# Side-chain changes in a minibinder against a RelE/ParE family toxin

The target was a type II toxin-antitoxin system RelE/ParE family toxin from Alphaproteobacteria.

Target sequence: MRRLVYLQAARRDLMGILDHIAREARDVEAGLRFTAILRQQCARLAALPGTLGTARPELRPDLRSFPCRGYVIFFRYRDNAVEVVNVLHGHRDVIGYFGQDPG

Starting binder sequence: MTEIEEILERLRRAAERAAREAAAEGKVKLEPDSPPGRRLMEKILEYMAELLKKGYTPEAVDDVVEWLLFRQFGPEAAELFDELMQ

Computed backbone of the complex, before any changes:
Amino acid sequence: MRRLVYLQAARRDLMGILDHIAREARDVEAGLRFTAILRQQCARLAALPGTLGTARPELRPDLRSFPCRGYVIFFRYRDNAVEVVNVLHGHRDVIGYFGQDPG
Amino acid sequence: MTEIEEILERLRRAAERAAREAAAEGKVKLEPDSPPGRRLMEKILEYMAELLKKGYTPEAVDDVVEWLLFRQFGPEAAELFDELMQ
Repeated sequence: MRRLVYLQAARRDLMGILDHIAREARDVEAGLRFTAILRQQCARLAALPGTLGTARPELRPDLRSFPCRGYVIFFRYRDNAVEVVNVLHGHRDVIGYFGQDPG
Repeated sequence: MTEIEEILERLRRAAERAAREAAAEGKVKLEPDSPPGRRLMEKILEYMAELLKKGYTPEAVDDVVEWLLFRQFGPEAAELFDELMQ
């Protein structure tokens, strides 16, 4: 079982999703329930053996993606960890997003 | 207004006060080990305990507190949360 790590960008993405849903629904618990689903899927990516998701080398060499509830979880395998890099809405221009200053 | 919303409003006001006190001291950001930071940490712990007693999971409690810090302090809230809780 791999460790699950959220990079800072992914933490910011999840808080933005929580904020958006909580404000649109006027219900913080709706936001909590939705982001819990995304977090549970991230936990499964770390817990399950093998390599999961779809390789996205056109975005970044080691990046993989996994769709979940209208969002896409972007992650990579590092040593004995799954690192969640971003969680972006499924309609986001990911080519544009990842093409900027990859560092 | 639900009980979680009442607890969250009190926490939101505590975060706003800490930000105001840090700014009054000329700080660009809230320093976790400063008097305003320590006071905020104490309120966070108090309100997290209340949420746990209401039956929320530890994961949900962490998320909602980080979310309130995100709303008050912006995208670096995760770092602030980690520093306050260490």

All structures and effects on binding were predicted by computation, and none was measured.

## Mutant 1: F81D

F81D, in the binder's fourth helix, came out far behind the starting design, the initial reference, in the prediction. F81 had only grazed target R11, yet with aspartate the binder could not be placed reliably on the target. So slight a contact does not explain the loss; the ring may have supported the binder's own fold.

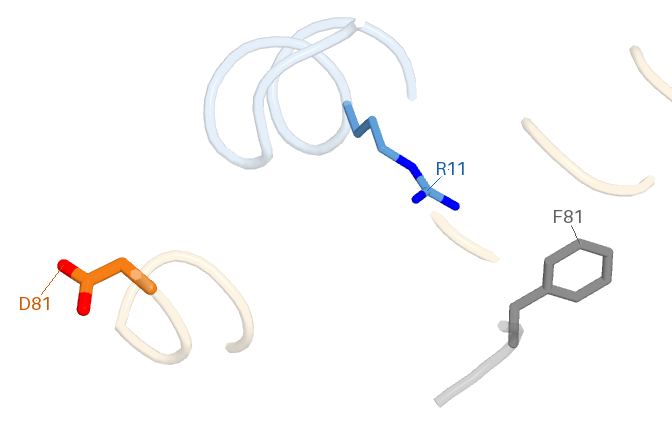
F81D laid onto the reference pose, with the old side chain in gray, the new one in orange and target R11 in blue. Each close-up shows one of several predicted models, with close polar atoms joined by dashes; the text follows the consensus of the predictions, so the two can differ.

## Mutant 2: F81P

F81P was also predicted to bind far more weakly than the reference. The marginal contact with target R11 again gave way to an uncertain pose. Proline can disrupt a helix, but the similar result with aspartate suggested a shared cause, removal of the large hydrophobic ring.

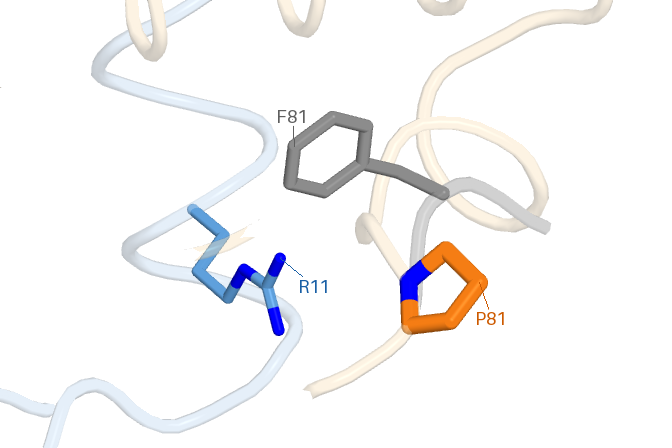
F81P laid onto the reference pose, with target R11.

## Mutant 3: Y47G

Y47G, in the binder's second helix, gave a better predicted binder and became the reference. Neither tyrosine nor glycine made a consistent contact with the target, so the contacts left this gain unexplained.

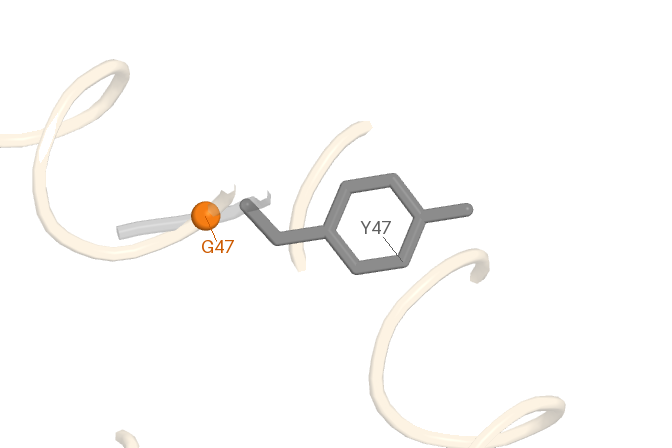
Y47G, with no target residue near enough to be drawn.

## Mutant 4: E66D

With E66D, in the binder's third helix, predicted binding was much weaker than for the Y47G reference. Glutamate had formed a salt bridge with target R11 and lain against target M15. Aspartate lost the bridge and only brushed M15, while binder D63 lost its packing against target M15 and R39. The charge was unchanged, so the likely problem was reach: aspartate is shorter by one methylene group.

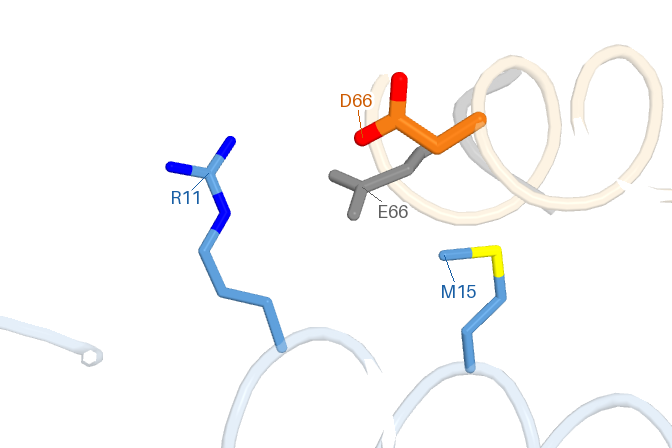
E66D with target R11 and M15.

## Mutant 5: V64W

V64W, in the same helix, made a far poorer predicted binder than the reference. Valine had rested against target L32, a pairing of compact hydrophobic groups, whereas tryptophan yielded no dependable model of the complex. The indole was probably too large for the space between the helices.

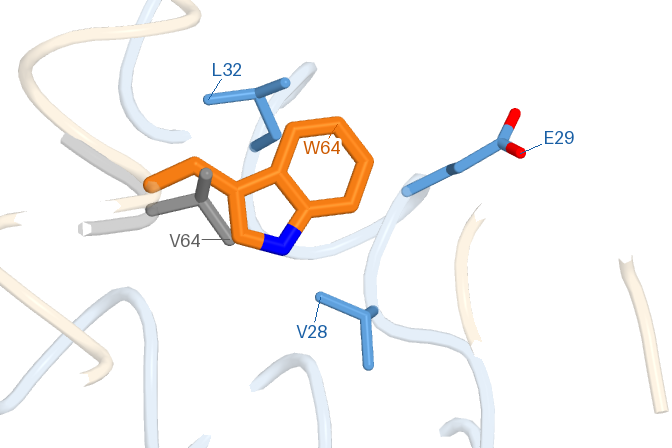
V64W with target V28, E29 and L32.

## Mutant 6: A60L

A60L, earlier in the third helix, fell behind the reference in the prediction. Alanine had made glancing contact with target L32, and leucine settled against target A36 instead. The new hydrophobic contact brought no net benefit, perhaps because a small residue let the surfaces fit together better.

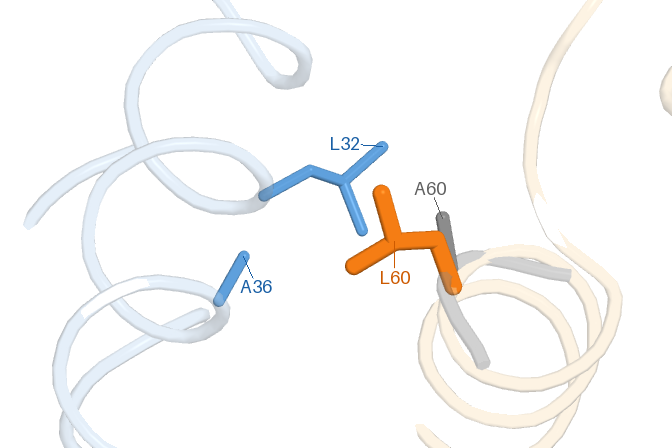
A60L with target L32 and A36.

## Mutant 7: R71W

R71W, toward the other end of the third helix, was predicted to bind much more weakly than the reference. Arginine had formed a salt bridge with target D19, although it lay near the like charge of target R23. With tryptophan, no trustworthy pose emerged. Any relief from repulsion was apparently outweighed by loss of the ion pair, the bulk of the ring, or both.

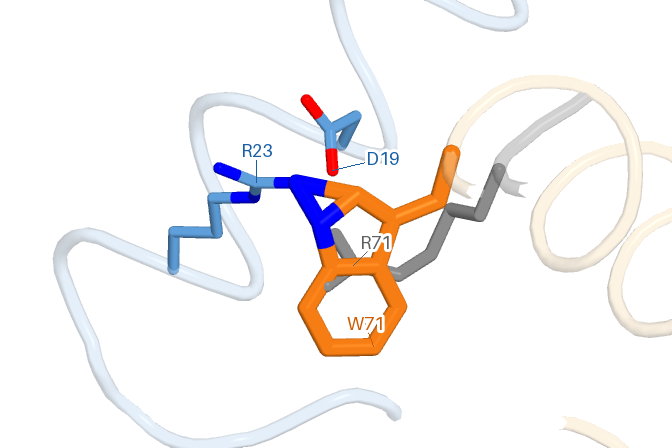
R71W with target D19 and R23.

## Mutant 8: D82E

D82E, in the binder's fourth helix, was a poorer predicted binder than the reference. Both acids formed a salt bridge with target R11, and the differences lay elsewhere. Binder E59 gained a salt bridge to target R39 and binder W67 reached target M15, but binder D63 lost its close fit against both of those residues. The longer side chain may have kept its partner at the price of shifting the binder.

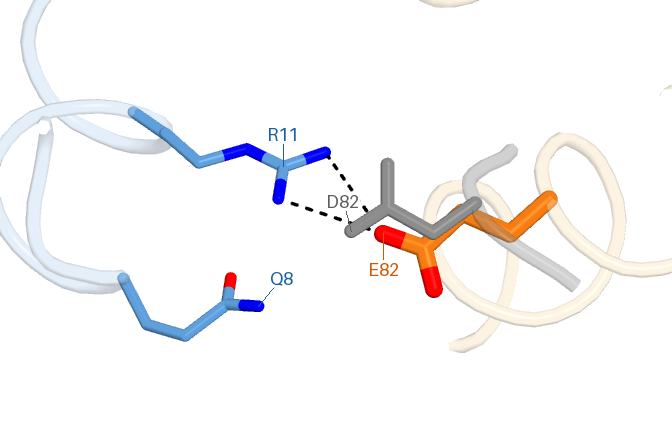
D82E with target Q8 and R11.

## Mutant 9: A78G

A78G, also in the fourth helix, came out ahead in the prediction, making Y47G+A78G the reference. Alanine had leaned against target R11, whereas glycine formed a hydrogen bond to it through the backbone. Binder F70 also gained contact with target G16, and binder E79 with target Q8. Glycine usually costs a helix some stability, but here removing the methyl group seemed to allow a closer approach.

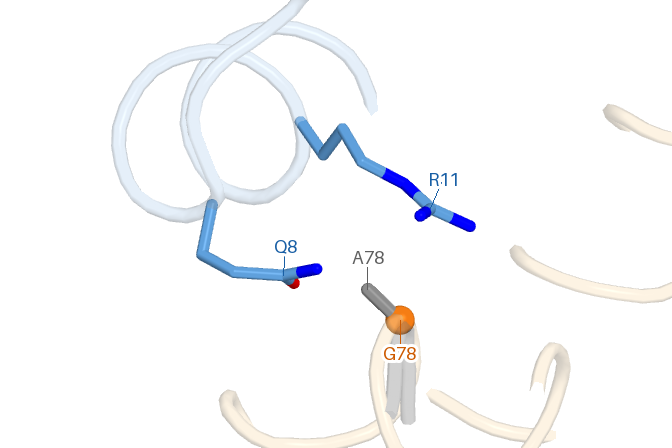
A78G with target Q8 and R11.

## Mutant 10: F70Q

F70Q, in the binder's third helix, dropped far behind the new reference in the prediction. The phenyl ring had covered target M15 and G16, while glutamine scarcely reached M15. Binder W67 picked up contact with M15, but binder P75, G78 and E79 lost their respective interactions with target R12, R11 and Q8. A methionine beside a glycine offers a shallow, largely nonpolar surface, which plausibly suited a flat ring better than a flexible amide.

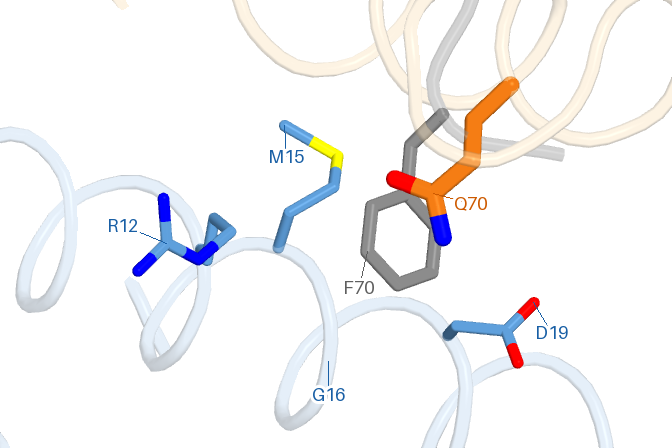
F70Q with target R12, M15, G16 and D19.

## Mutant 11: P75I

P75I, in the loop between the binder's third and fourth helices, gave a much poorer predicted binder than the reference. Both residues lay against target R12, so the contacts did not account for the difference. Proline's restricted backbone may have held the loop in a shape that positioned the adjoining helices.

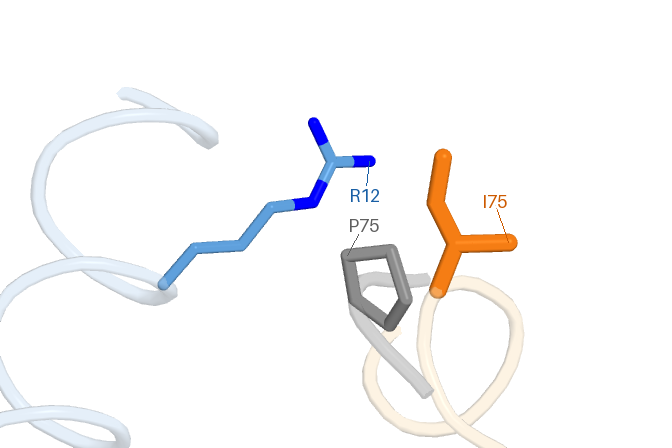
P75I with target R12.

## Mutant 12: G78E

The G78E mutant was predicted to bind far more weakly than the reference. In place of glycine's backbone hydrogen bond to target R11, glutamate lay along R11, formed salt bridges with target R11 and R12, and hydrogen-bonded to target Q8. Binder W67 also gained target M15. However, binder Y56, F70 and P75 lost their packing against target E29, G16 and R12, respectively.

Glycine had thus outperformed both alanine and glutamate at this fourth-helix position. A side chain here probably disturbed the fit of the wider interface, even when its charge complemented its neighbors.

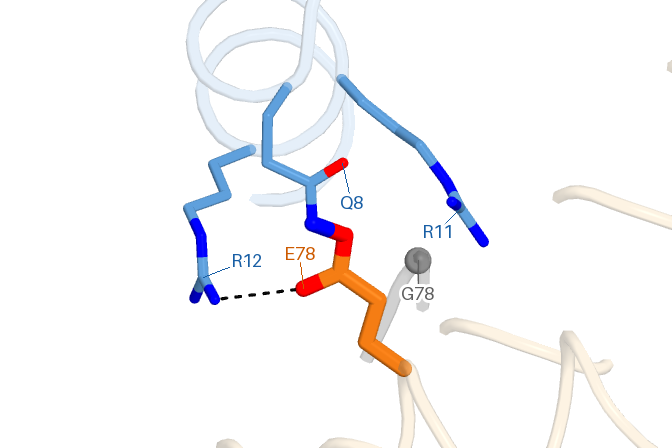
G78E with target Q8, R11 and R12.

## Mutant 13: D63Y

D63Y, in the binder's third helix, finished far behind the reference in the prediction. Aspartate had touched target M15 and formed a salt bridge with target R39. Tyrosine spread across target L14, M15, L18, L32, T35 and R39, with hydrogen bonds to T35 and the L14 backbone.

The salt bridge was gone, however, as were the hydrogen bond from binder G78 to target R11 and the packing of binder Y56 and E79 against target E29 and Q8. Accommodating a large ring in the middle of the site appeared to loosen the contacts on either side.

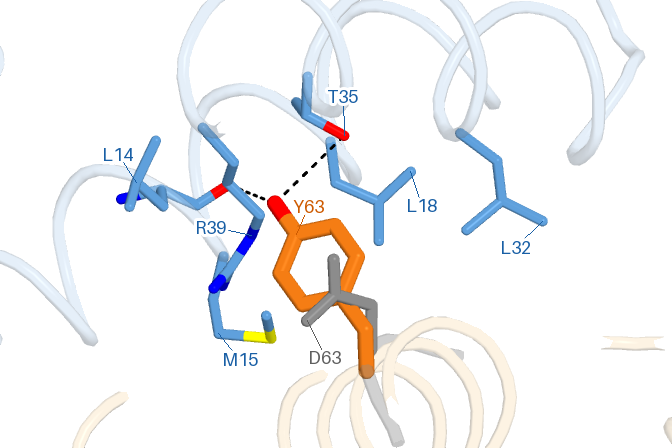
D63Y with target L14, M15, L18, L32, T35 and R39.

## Mutant 14: I4F

I4F, in the binder's first helix, was predicted to bind more tightly and was carried forward with Y47G+A78G as the reference. In the preceding reference, isoleucine had met only target V28. Phenylalanine kept that contact and extended to target E29 and L32. Its ring presumably covered more of the nonpolar patch formed by V28, L32 and the hydrocarbon portion of E29, and no contacts were given up elsewhere.

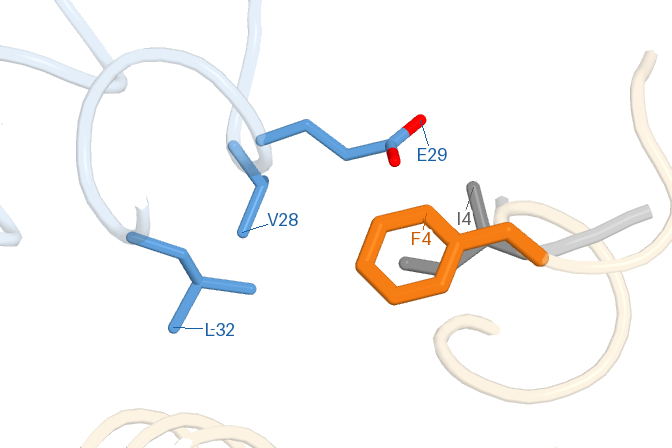
I4F with target V28, E29 and L32.

## Mutant 15: F70E

F70E left predicted binding far weaker than that of the updated reference. There, the third-helix phenylalanine had spanned target M15, G16 and D19; glutamate merely skimmed M15. Binder W67 gained contact with M15, but binder D63 lost its packing against target M15 and R39, and binder P75 parted from target R12. As with glutamine, loss of the ring was the likely cause, possibly compounded by placing an acid near target D19.

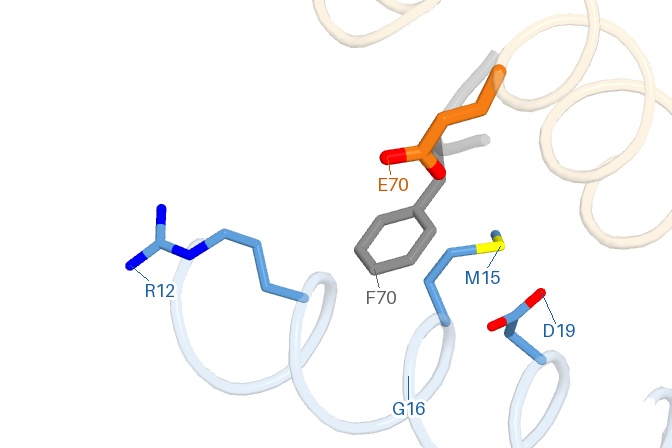
F70E with target R12, M15, G16 and D19.

## Mutant 16: F70L

F70L was likewise a far poorer predicted binder than the reference. Leucine stayed against target M15 but did not reach G16 or D19. Binder W67 gained target M15 and A22, while binder D63 and P75 lost the same contacts as in F70E. Hydrophobicity alone therefore seemed insufficient, and all three replacements pointed to a need for the broad, flat face of the ring.

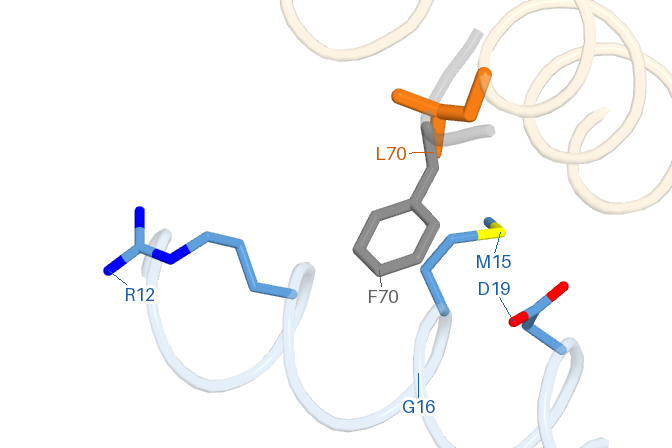
F70L with target R12, M15, G16 and D19.

## Mutant 17: F4Y

The prediction put F4Y, in the binder's first helix, far behind the reference. Tyrosine retained target V28 and E29 but lost L32. Binder L8 also came away from target V28, and binder E59 from target R39. The only addition was a hydroxyl group, which is costly to bury without a partner and may have displaced the ring from the nonpolar patch.

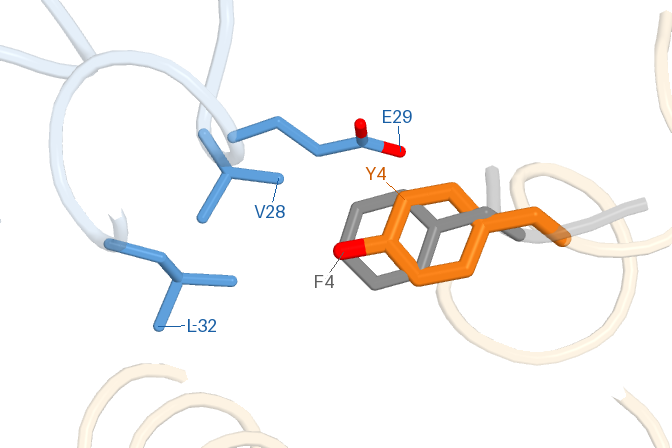
F4Y with target V28, E29 and L32.

## Mutant 18: F4V

F4V was predicted to bind more weakly than the reference. Where phenylalanine had reached target V28, E29 and L32, valine made no lasting contact. Binder L8 and D63 also lost their packing against target V28 and R39, respectively. Taken with isoleucine and tyrosine, this suggested that position 4 needed both reach and a nonpolar tip.

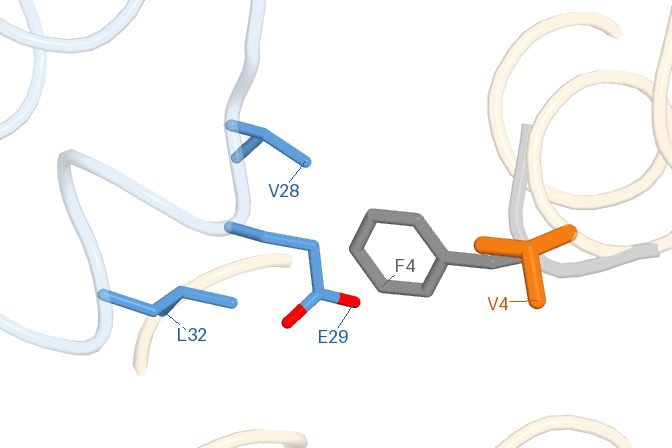
F4V with target V28, E29 and L32.

## The design carrying I4F+Y47G+A78G

The best design overall was I4F+Y47G+A78G. It came out far ahead of the starting design in the prediction, and its interface was modelled with confidence.

Final binder sequence: MTEFEEILERLRRAAERAAREAAAEGKVKLEPDSPPGRRLMEKILEGMAELLKKGYTPEAVDDVVEWLLFRQFGPEAGELFDELMQ

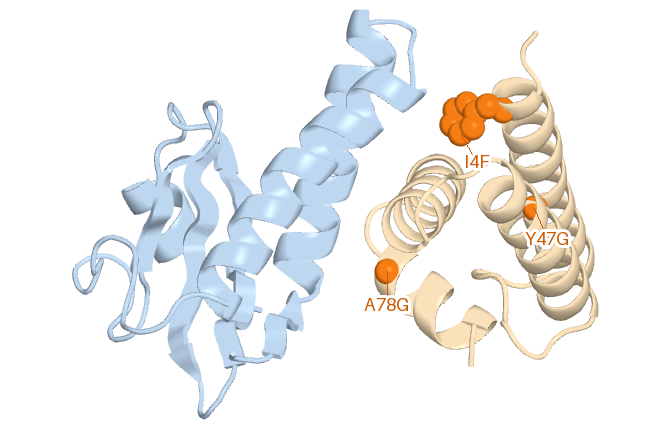
The whole final complex, with the target in pale blue, the binder in pale orange and the changes I4F+Y47G+A78G as orange spheres.

## What the target wanted from a binder

The predictions favored a nonpolar center flanked by charge pairs, carried mainly by the binder's third helix. Phenylalanine was preferred at binder position 70, over target M15, G16 and D19, and at position 4, over target V28, E29 and L32. Binder L8 and V64 added aliphatic contacts with target V28 and L32. Binder W67 lay against target L18 and V28 and hydrogen-bonded to D19, while binder Y56 hydrogen-bonded to target E29, although L8, Y56 and W67 were never varied.

Around this center, the favored salt bridges joined binder D63 to target R39, binder E66 and D82 to target R11, and binder R71 to target D19. Length mattered as well as charge, with glutamate preferred at 66 and aspartate at 82. Small binder residues did best at A60, V64 and G78. Binder G47, P75 and F81 were also favored, for reasons their target contacts did not reveal.

The predictions argued against extra bulk at binder positions 60, 63, 64 and 78, tryptophan at 71, polar or aliphatic replacements at 70, and a short or hydroxyl-bearing side chain at 4. They favored new contacts only where the rest of the interface stayed in place.